The nanobody covers a face of the sulfur carrier protein ThiS, from Actinomycetes, where strands and neighbouring loops present small hydrophobic side chains among charged ones.

Target sequence: MKVIINGEPRELPGGTSVADAVAAVTGGAPGAASGVAAALNDEVVRRSAWAGTPLKDADRLEVLTAVQGG

Starting nanobody: EVQLVESGGGLVQPGRSLTLSCAASGFLSIFGFVGWYRQAPGKQRELVAAIEDGVANYADSVKGRFTISRDNAKNSIYLQMNSLRPEDTALYYCAAKSDAVRRQYWGQGTQVTVSS

A model of the two together, with the target as the first chain:
């Protein structure tokens, strides 16, 4: 499926969740990223709901990260 | 019902600063998420800064230039925008969401225009 993450098109496997997409963007394990916010089609997905929220074709995901050195 | 009202937008020159404010009509403390979105003409709305569970987060396009803060005692959310660029021109919306109320609340927006 094709989604837009932070304004850039990405092709992802069917069944990919918000948790999986956040992990791909941040380079971490699904659901483990601290200091990360995610919004799907302008609606925030709270961290507790990332794993249960599937992405679908043409979704827009915004992934925001903290300013930190590591 | 919670209402959010933005203020502080305006016309500024590149390289200048603005502070946006967002006043909430209810208890801001119930919202684990507060954030600022923006929408430029002809573009999709984007989340640019957020505080979620006490931790500030930013889009890459604004990191180091924008700072979000909240003051629960004043029921207010702020966005400090420094080193403004023409591409920051947009209608800026504040938003808030809690786990107790499944809906995201939105303000009506305040316009920021960065031009010479």
């Amino acid at each position: 499926m094709k989604v837009i993450i932070n304004g850039e098109p990405r092709e992802l496997p069917g069944g990919t969740s918000v948790a999986d997409a956040v992990a791909a963007v941040t380079g971490g394990a699904p659901g483990a990223a601290s200091g990360v916010a995610a919004a799907l089609n302008d609606e925030v997905v709270r961290r507790s709901a990332w794993a249960g929220t599937p992405l679908k074709d043409a979704d827009r995901l915004e992934v925001l990260t903290a300013v930190q050195g590591g | 019902e919670v209402q959010l009202v933005e203020s502080g937008g305006g016309l500024v020159q590149p390289g200048r600063s603005l502070t946006l404010s967002c006043a909430a009509s209810g208890f801001l403390s119930i919202f684990g998420f507060v954030g600022w979105y923006r929408q430029a003409p002809g573009k999709q709305r984007e989340l640019v800064a957020a505080i979620e569970d006490g931790v500030a987060n930013y889009a890459d396009s604004v990191k180091g230039r924008f700072t979000i803060s909240r003051d629960n005692a004043k029921n207010s959310i702020y966005l400090q925008m420094n080193s403004l660029r023409p591409e920051d021109t947009a209608l800026y919306y504040c938003a808030a969401k809690s786990d107790a109320v499944r809906r995201q609340y939105w303000g009506q927006g305040t316009q920021v225009t960065v031009s010479s």

Numbering runs sequentially along each chain. On the target, A37, V44 and L64 offer nonpolar surface, D42 and E43 form an acidic loop, and R46 and R60 supply positive charge. Every structure and every verdict on binding here comes from computation, not measurement. Each variant makes one swap in the template, the best design so far.

## D53W

We begin with D to W at position 53, in CDR2, where the aspartate forms a salt bridge with target R46. For predicted binding, the swap is very harmful. No reliable pose emerges, plausibly because tryptophan cannot replace the charge pairing.

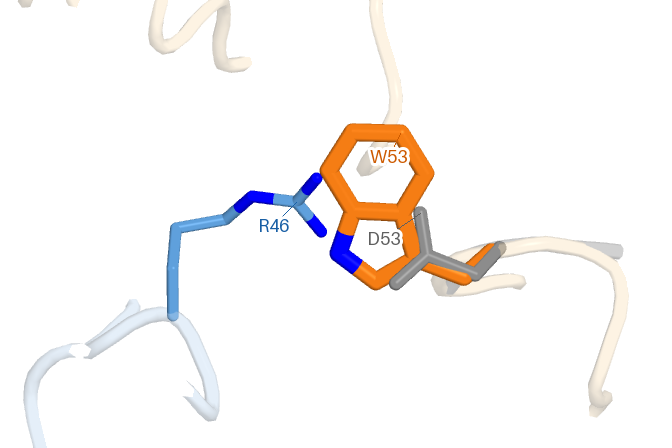
D to W at position 53, overlaid on the template's pose, with the old side chain gray, the new one orange and target R46 blue. Only one of the repeated predictions is pictured each time, with dashes for its possible hydrogen bonds; the text counts only contacts that most of the models share.

## Q104N

Q to N at position 104 shortens a CDR3 residue that lies against target E43 and hydrogen-bonds to the backbone of D42 and V44. Predicted affinity falls sharply. The nanobody cannot be placed with confidence; perhaps the shorter amide no longer reaches that backbone.

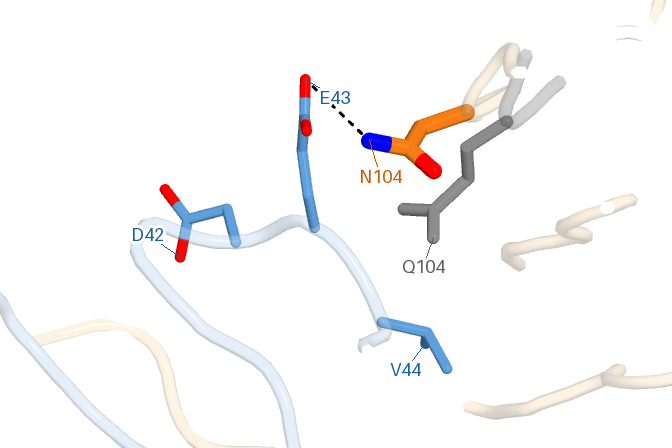
Q to N at position 104, with target D42, E43 and V44.

## D53Y

D to Y at position 53 again replaces a salt-bridge partner of target R46. The modelled interface becomes much weaker. With no dependable pose, I can only infer that an aromatic ring substitutes poorly for this carboxylate.

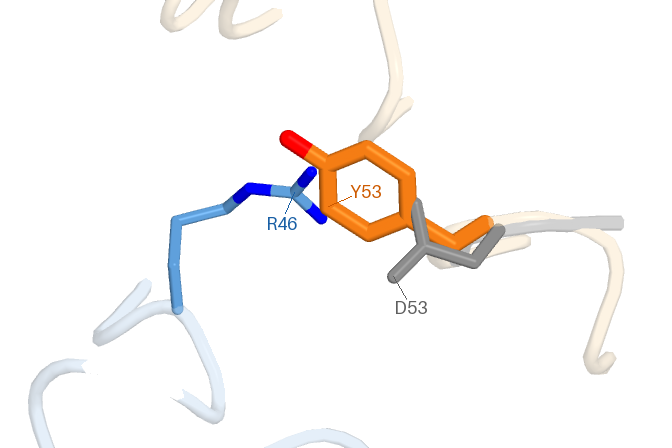
D to Y at position 53, overlaid on the template's pose, with target R46.

## Q104Y

Q to Y at position 104 puts a ring where the amide bonds to the target backbone at D42 and V44. This variant is predicted to bind far worse. Its placement is uncertain, and the rigid ring may fit badly against the loop.

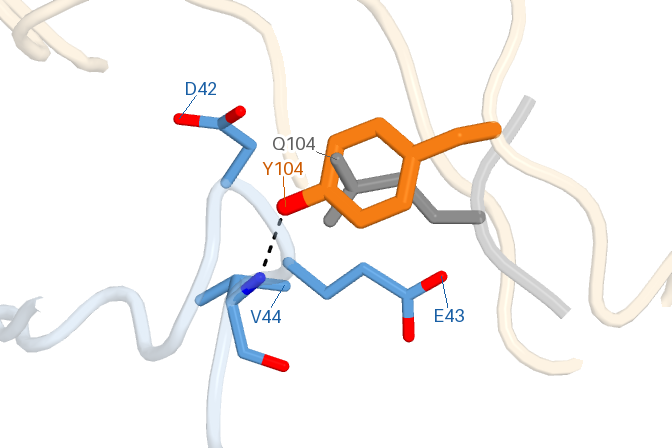
Q to Y at position 104, beside target D42, E43 and V44.

## D99W

D to W at position 99 replaces the CDR3 aspartate that also pairs with target R46. In the prediction, this binder falls far behind the template. It finds no convincing pose, which could reflect lost charge, added bulk or both.

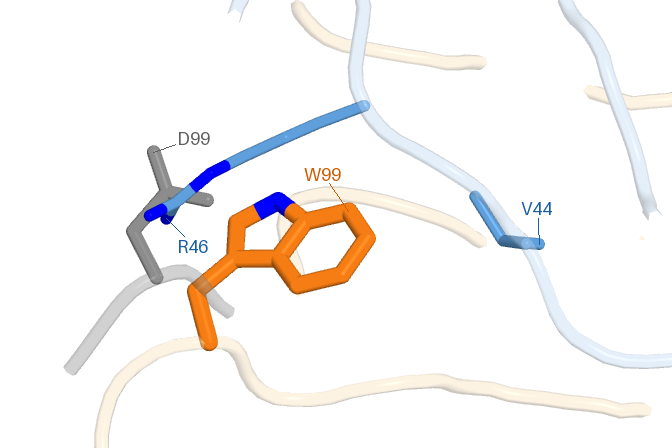
D to W at position 99, with target V44 and R46.

## Q104E

Q to E at position 104 turns the amide contacting target D42, E43 and V44 into an acid. The swap badly harms predicted binding. No clear pose results; glutamate cannot donate hydrogen bonds to backbone carbonyls and is probably repelled by the acidic loop.

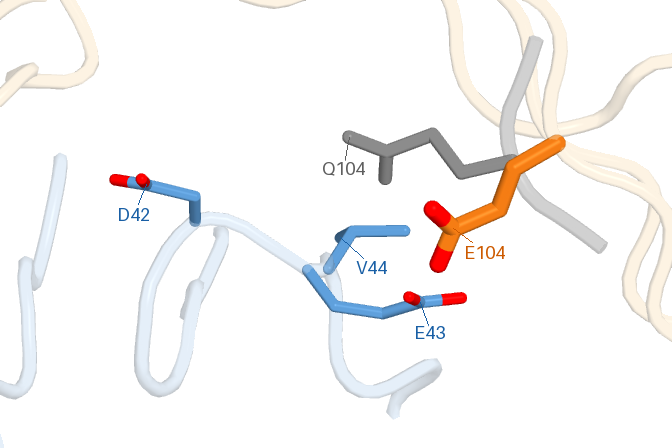
Q to E at position 104, overlaid on the template's pose, with target D42, E43 and V44.

## G32Q

G to Q at position 32 adds a side chain in CDR1, where glycine only grazes target R46. The change enhances predicted affinity. Glutamine rests against R46, probably burying more of it, and this variant becomes the template.

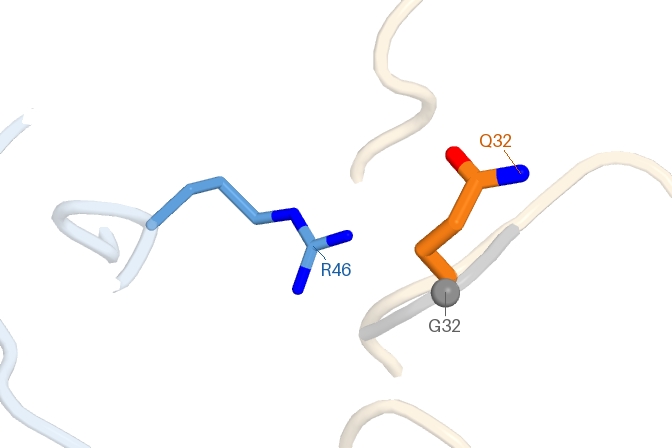
G to Q at position 32, with target R46.

## F33M

F to M at position 33 replaces the CDR1 ring that sits on target V44. The computed interface becomes far weaker. There is no trustworthy pose to inspect, but hydrophobicity alone seems insufficient, and methionine's flexibility may be a cost.

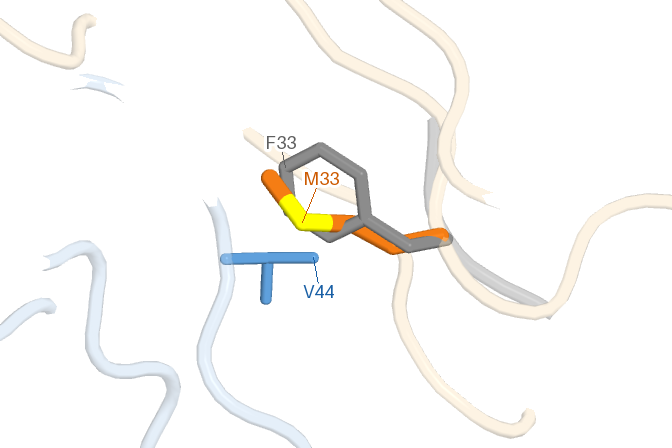
F to M at position 33, overlaid on the template's pose, with target V44.

## F33E

F to E at position 33 brings an acid to the same contact with target V44. We would expect much worse binding from this model. The pose is unresolved, possibly because burying a charge against valine is costly.

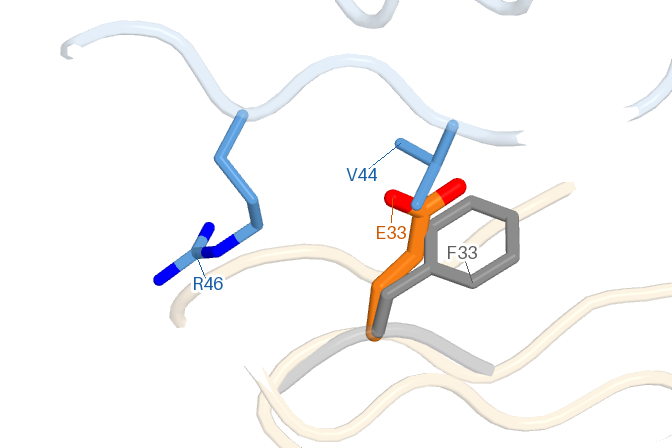
F to E at position 33, overlaid on the template's pose, with target V44 and R46.

## Q104S

Q to S at position 104 leaves a small hydroxyl where glutamine reaches the backbone of target D42 and V44. This binder is predicted to underperform the template. Serine hydrogen-bonds to target E43 instead, which apparently compensates only partly for glutamine's longer reach.

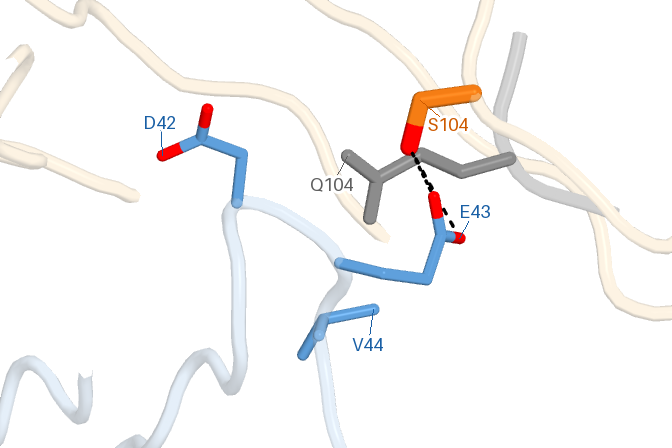
Q to S at position 104, near target D42, E43 and V44.

## K97E

K to E at position 97 reverses a CDR3 charge. The lysine pairs with target E43, touches V44 and hydrogen-bonds to its backbone. The swap is harmful to predicted binding. Glutamate keeps only the V44 packing, and binder Q104 stops leaning on target E43. Repulsion from the acidic loop is a likely cause.

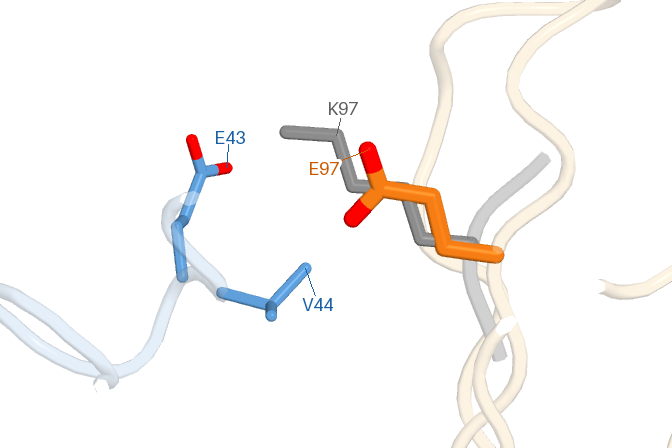
K to E at position 97, with target E43 and V44.

## N57V

N to V at position 57 alters a CDR2 residue that touches target V36, A37, L64 and T65 and hydrogen-bonds to the A66 backbone. Predicted affinity rises greatly. Valine gives up that bond and nestles against target G35, V36, L64, T65 and A66. This largely nonpolar patch probably prefers a side chain that sheds water easily. V57 joins Q32 in the template.

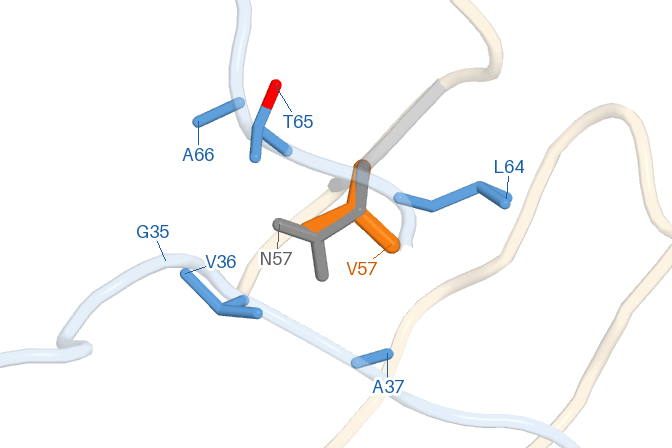
N to V at position 57, with target G35, V36, A37, L64, T65 and A66.

## F33V

F to V at position 33 shrinks the residue covering target V44. The modelled interface is neither clearly stronger nor weaker. Valine touches both V44 and R46, while binder A59 loses its packing with target L64, K97 its packing with V44, and Q104 its bond to the V44 backbone. A compact, branched hydrophobe seems acceptable, with gains and losses perhaps cancelling. The template keeps F33.

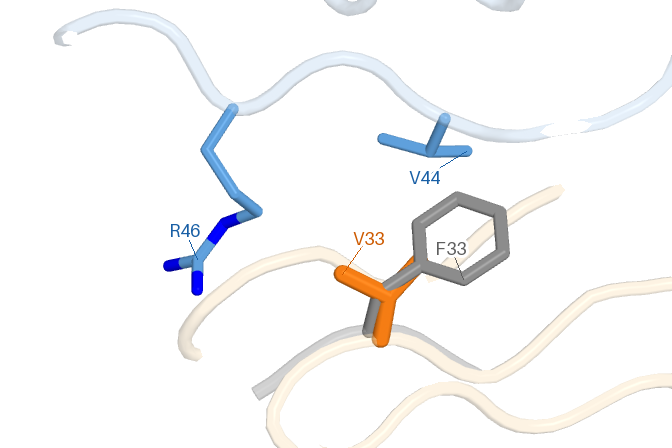
F to V at position 33, with target V44 and R46.

## K97Y

K to Y at position 97 replaces a lysine that, in the current template, pairs with target E43 and touches V44. This variant is expected to bind better. Tyrosine loses the salt bridge but lies against both V44 and R46. Broad, neutral packing is apparently worth more here than the charge pair, and Y97 is carried forward.

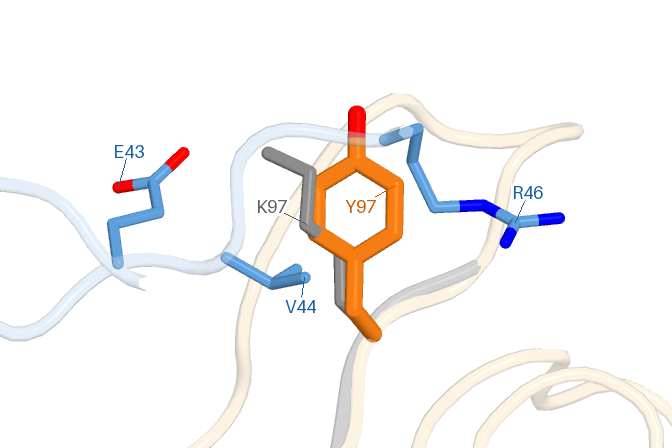
K to Y at position 97, with target E43, V44 and R46.

## F33K

F to K at position 33 substitutes a flexible cation for the ring on target V44. The binder does far worse than the template in the prediction. It has no settled pose; as with glutamate, charge probably suits this nonpolar contact poorly.

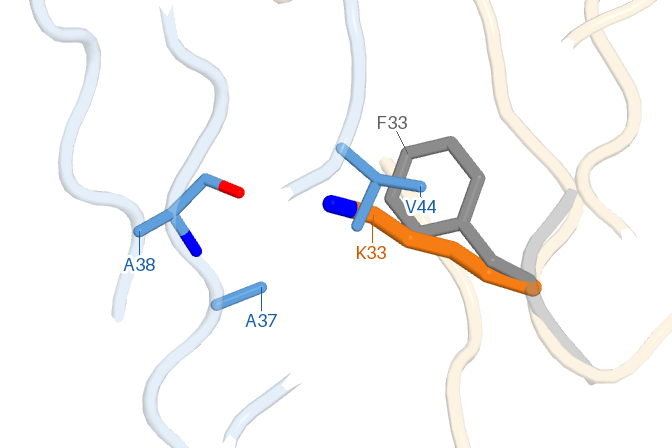
F to K at position 33, overlaid on the template's pose, with target A37, A38 and V44.

## E52W

E to W at position 52 replaces a CDR2 glutamate that lies along target R46 and forms a salt bridge with it. For modelled binding, this is very damaging. Tryptophan touches target V44 and R46, but the bridge is gone, and binder Q32 and D53 also lose their hold on R46. The swap seems to disrupt the cluster around that arginine.

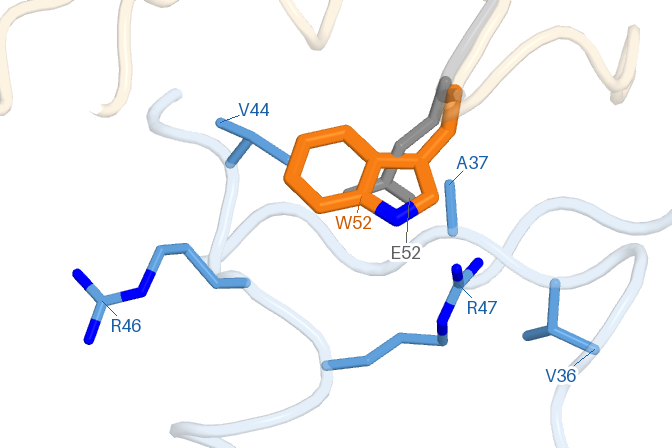
E to W at position 52, with target V36, A37, V44, R46 and R47.

## E52V

E to V at position 52 exchanges the same partner of target R46 for a small hydrophobe. The change greatly reduces computed affinity. Valine touches target A37 instead, and binder Q32, D53 and Y97 all lose their R46 contacts. Since small and large replacements both suffer, the glutamate probably holds the arginine in place for its neighbours.

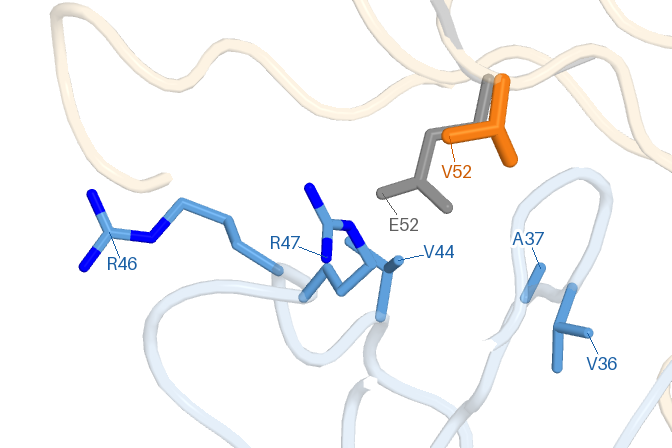
E to V at position 52, near target V36, A37, V44, R46 and R47.

## V57A

V to A at position 57 trims the side chain now touching target G35, L64, T65 and A66. The predicted interface stays about as strong. Alanine keeps L64 and T65, while binder Y37 and L47 gain contact with target A39, possibly offsetting the loss. The template retains V57.

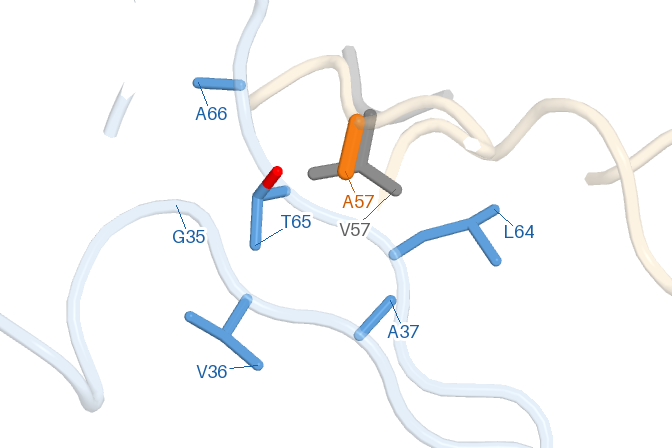
V to A at position 57, with target G35, V36, A37, L64, T65 and A66.

## V55L

V to L at position 55 lengthens a CDR2 residue that just brushes target G35 and A66. This one is predicted to bind about the same. Leucine settles against G35, a contact probably too peripheral to matter, and the template is unchanged.

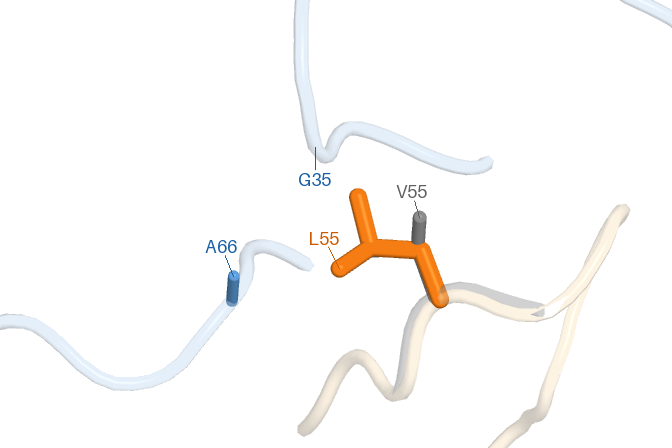
V to L at position 55, with target G35 and A66.

## What this surface favors

The best design combines G to Q at position 32, N to V at position 57 and K to Y at position 97. Its interface is confidently modelled, and it is predicted to bind far better than the starting nanobody.

Final sequence: EVQLVESGGGLVQPGRSLTLSCAASGFLSIFQFVGWYRQAPGKQRELVAAIEDGVAVYADSVKGRFTISRDNAKNSIYLQMNSLRPEDTALYYCAAYSDAVRRQYWGQGTQVTVSS

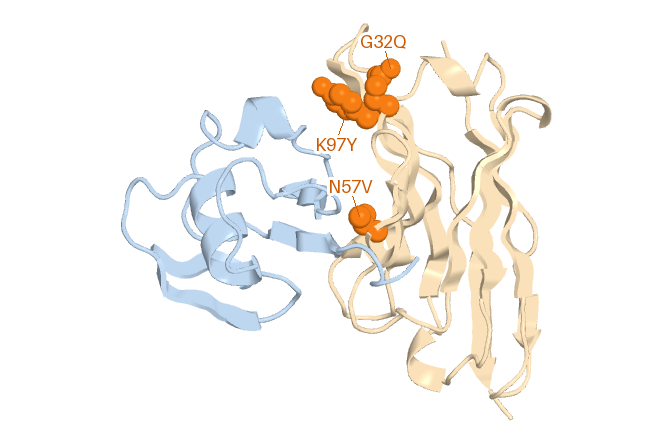
The final complex, with the target pale blue, the binder pale orange and side chains that differ from the start as orange spheres.

The predictions favor surrounding target R46 with acids at binder positions 52, 53 and 99, supported by packing from Q32 and Y97. They favor phenylalanine or valine at 33 over target V44, and glutamine at 104 to reach the backbone around the acidic loop. The largest gain comes from a small nonpolar residue at 57 against target L64 and T65, where valine and alanine do similarly. Binder Y37, R45 and W106 also contact target D42, and Y58 pairs its backbone with target T65, though no variant tests them.

The predictions argue against trading the acids around target R46 for aromatic or hydrophobic residues, putting methionine or a charge at binder position 33, or placing an acid at 97. At 104, even close relatives of glutamine are best avoided.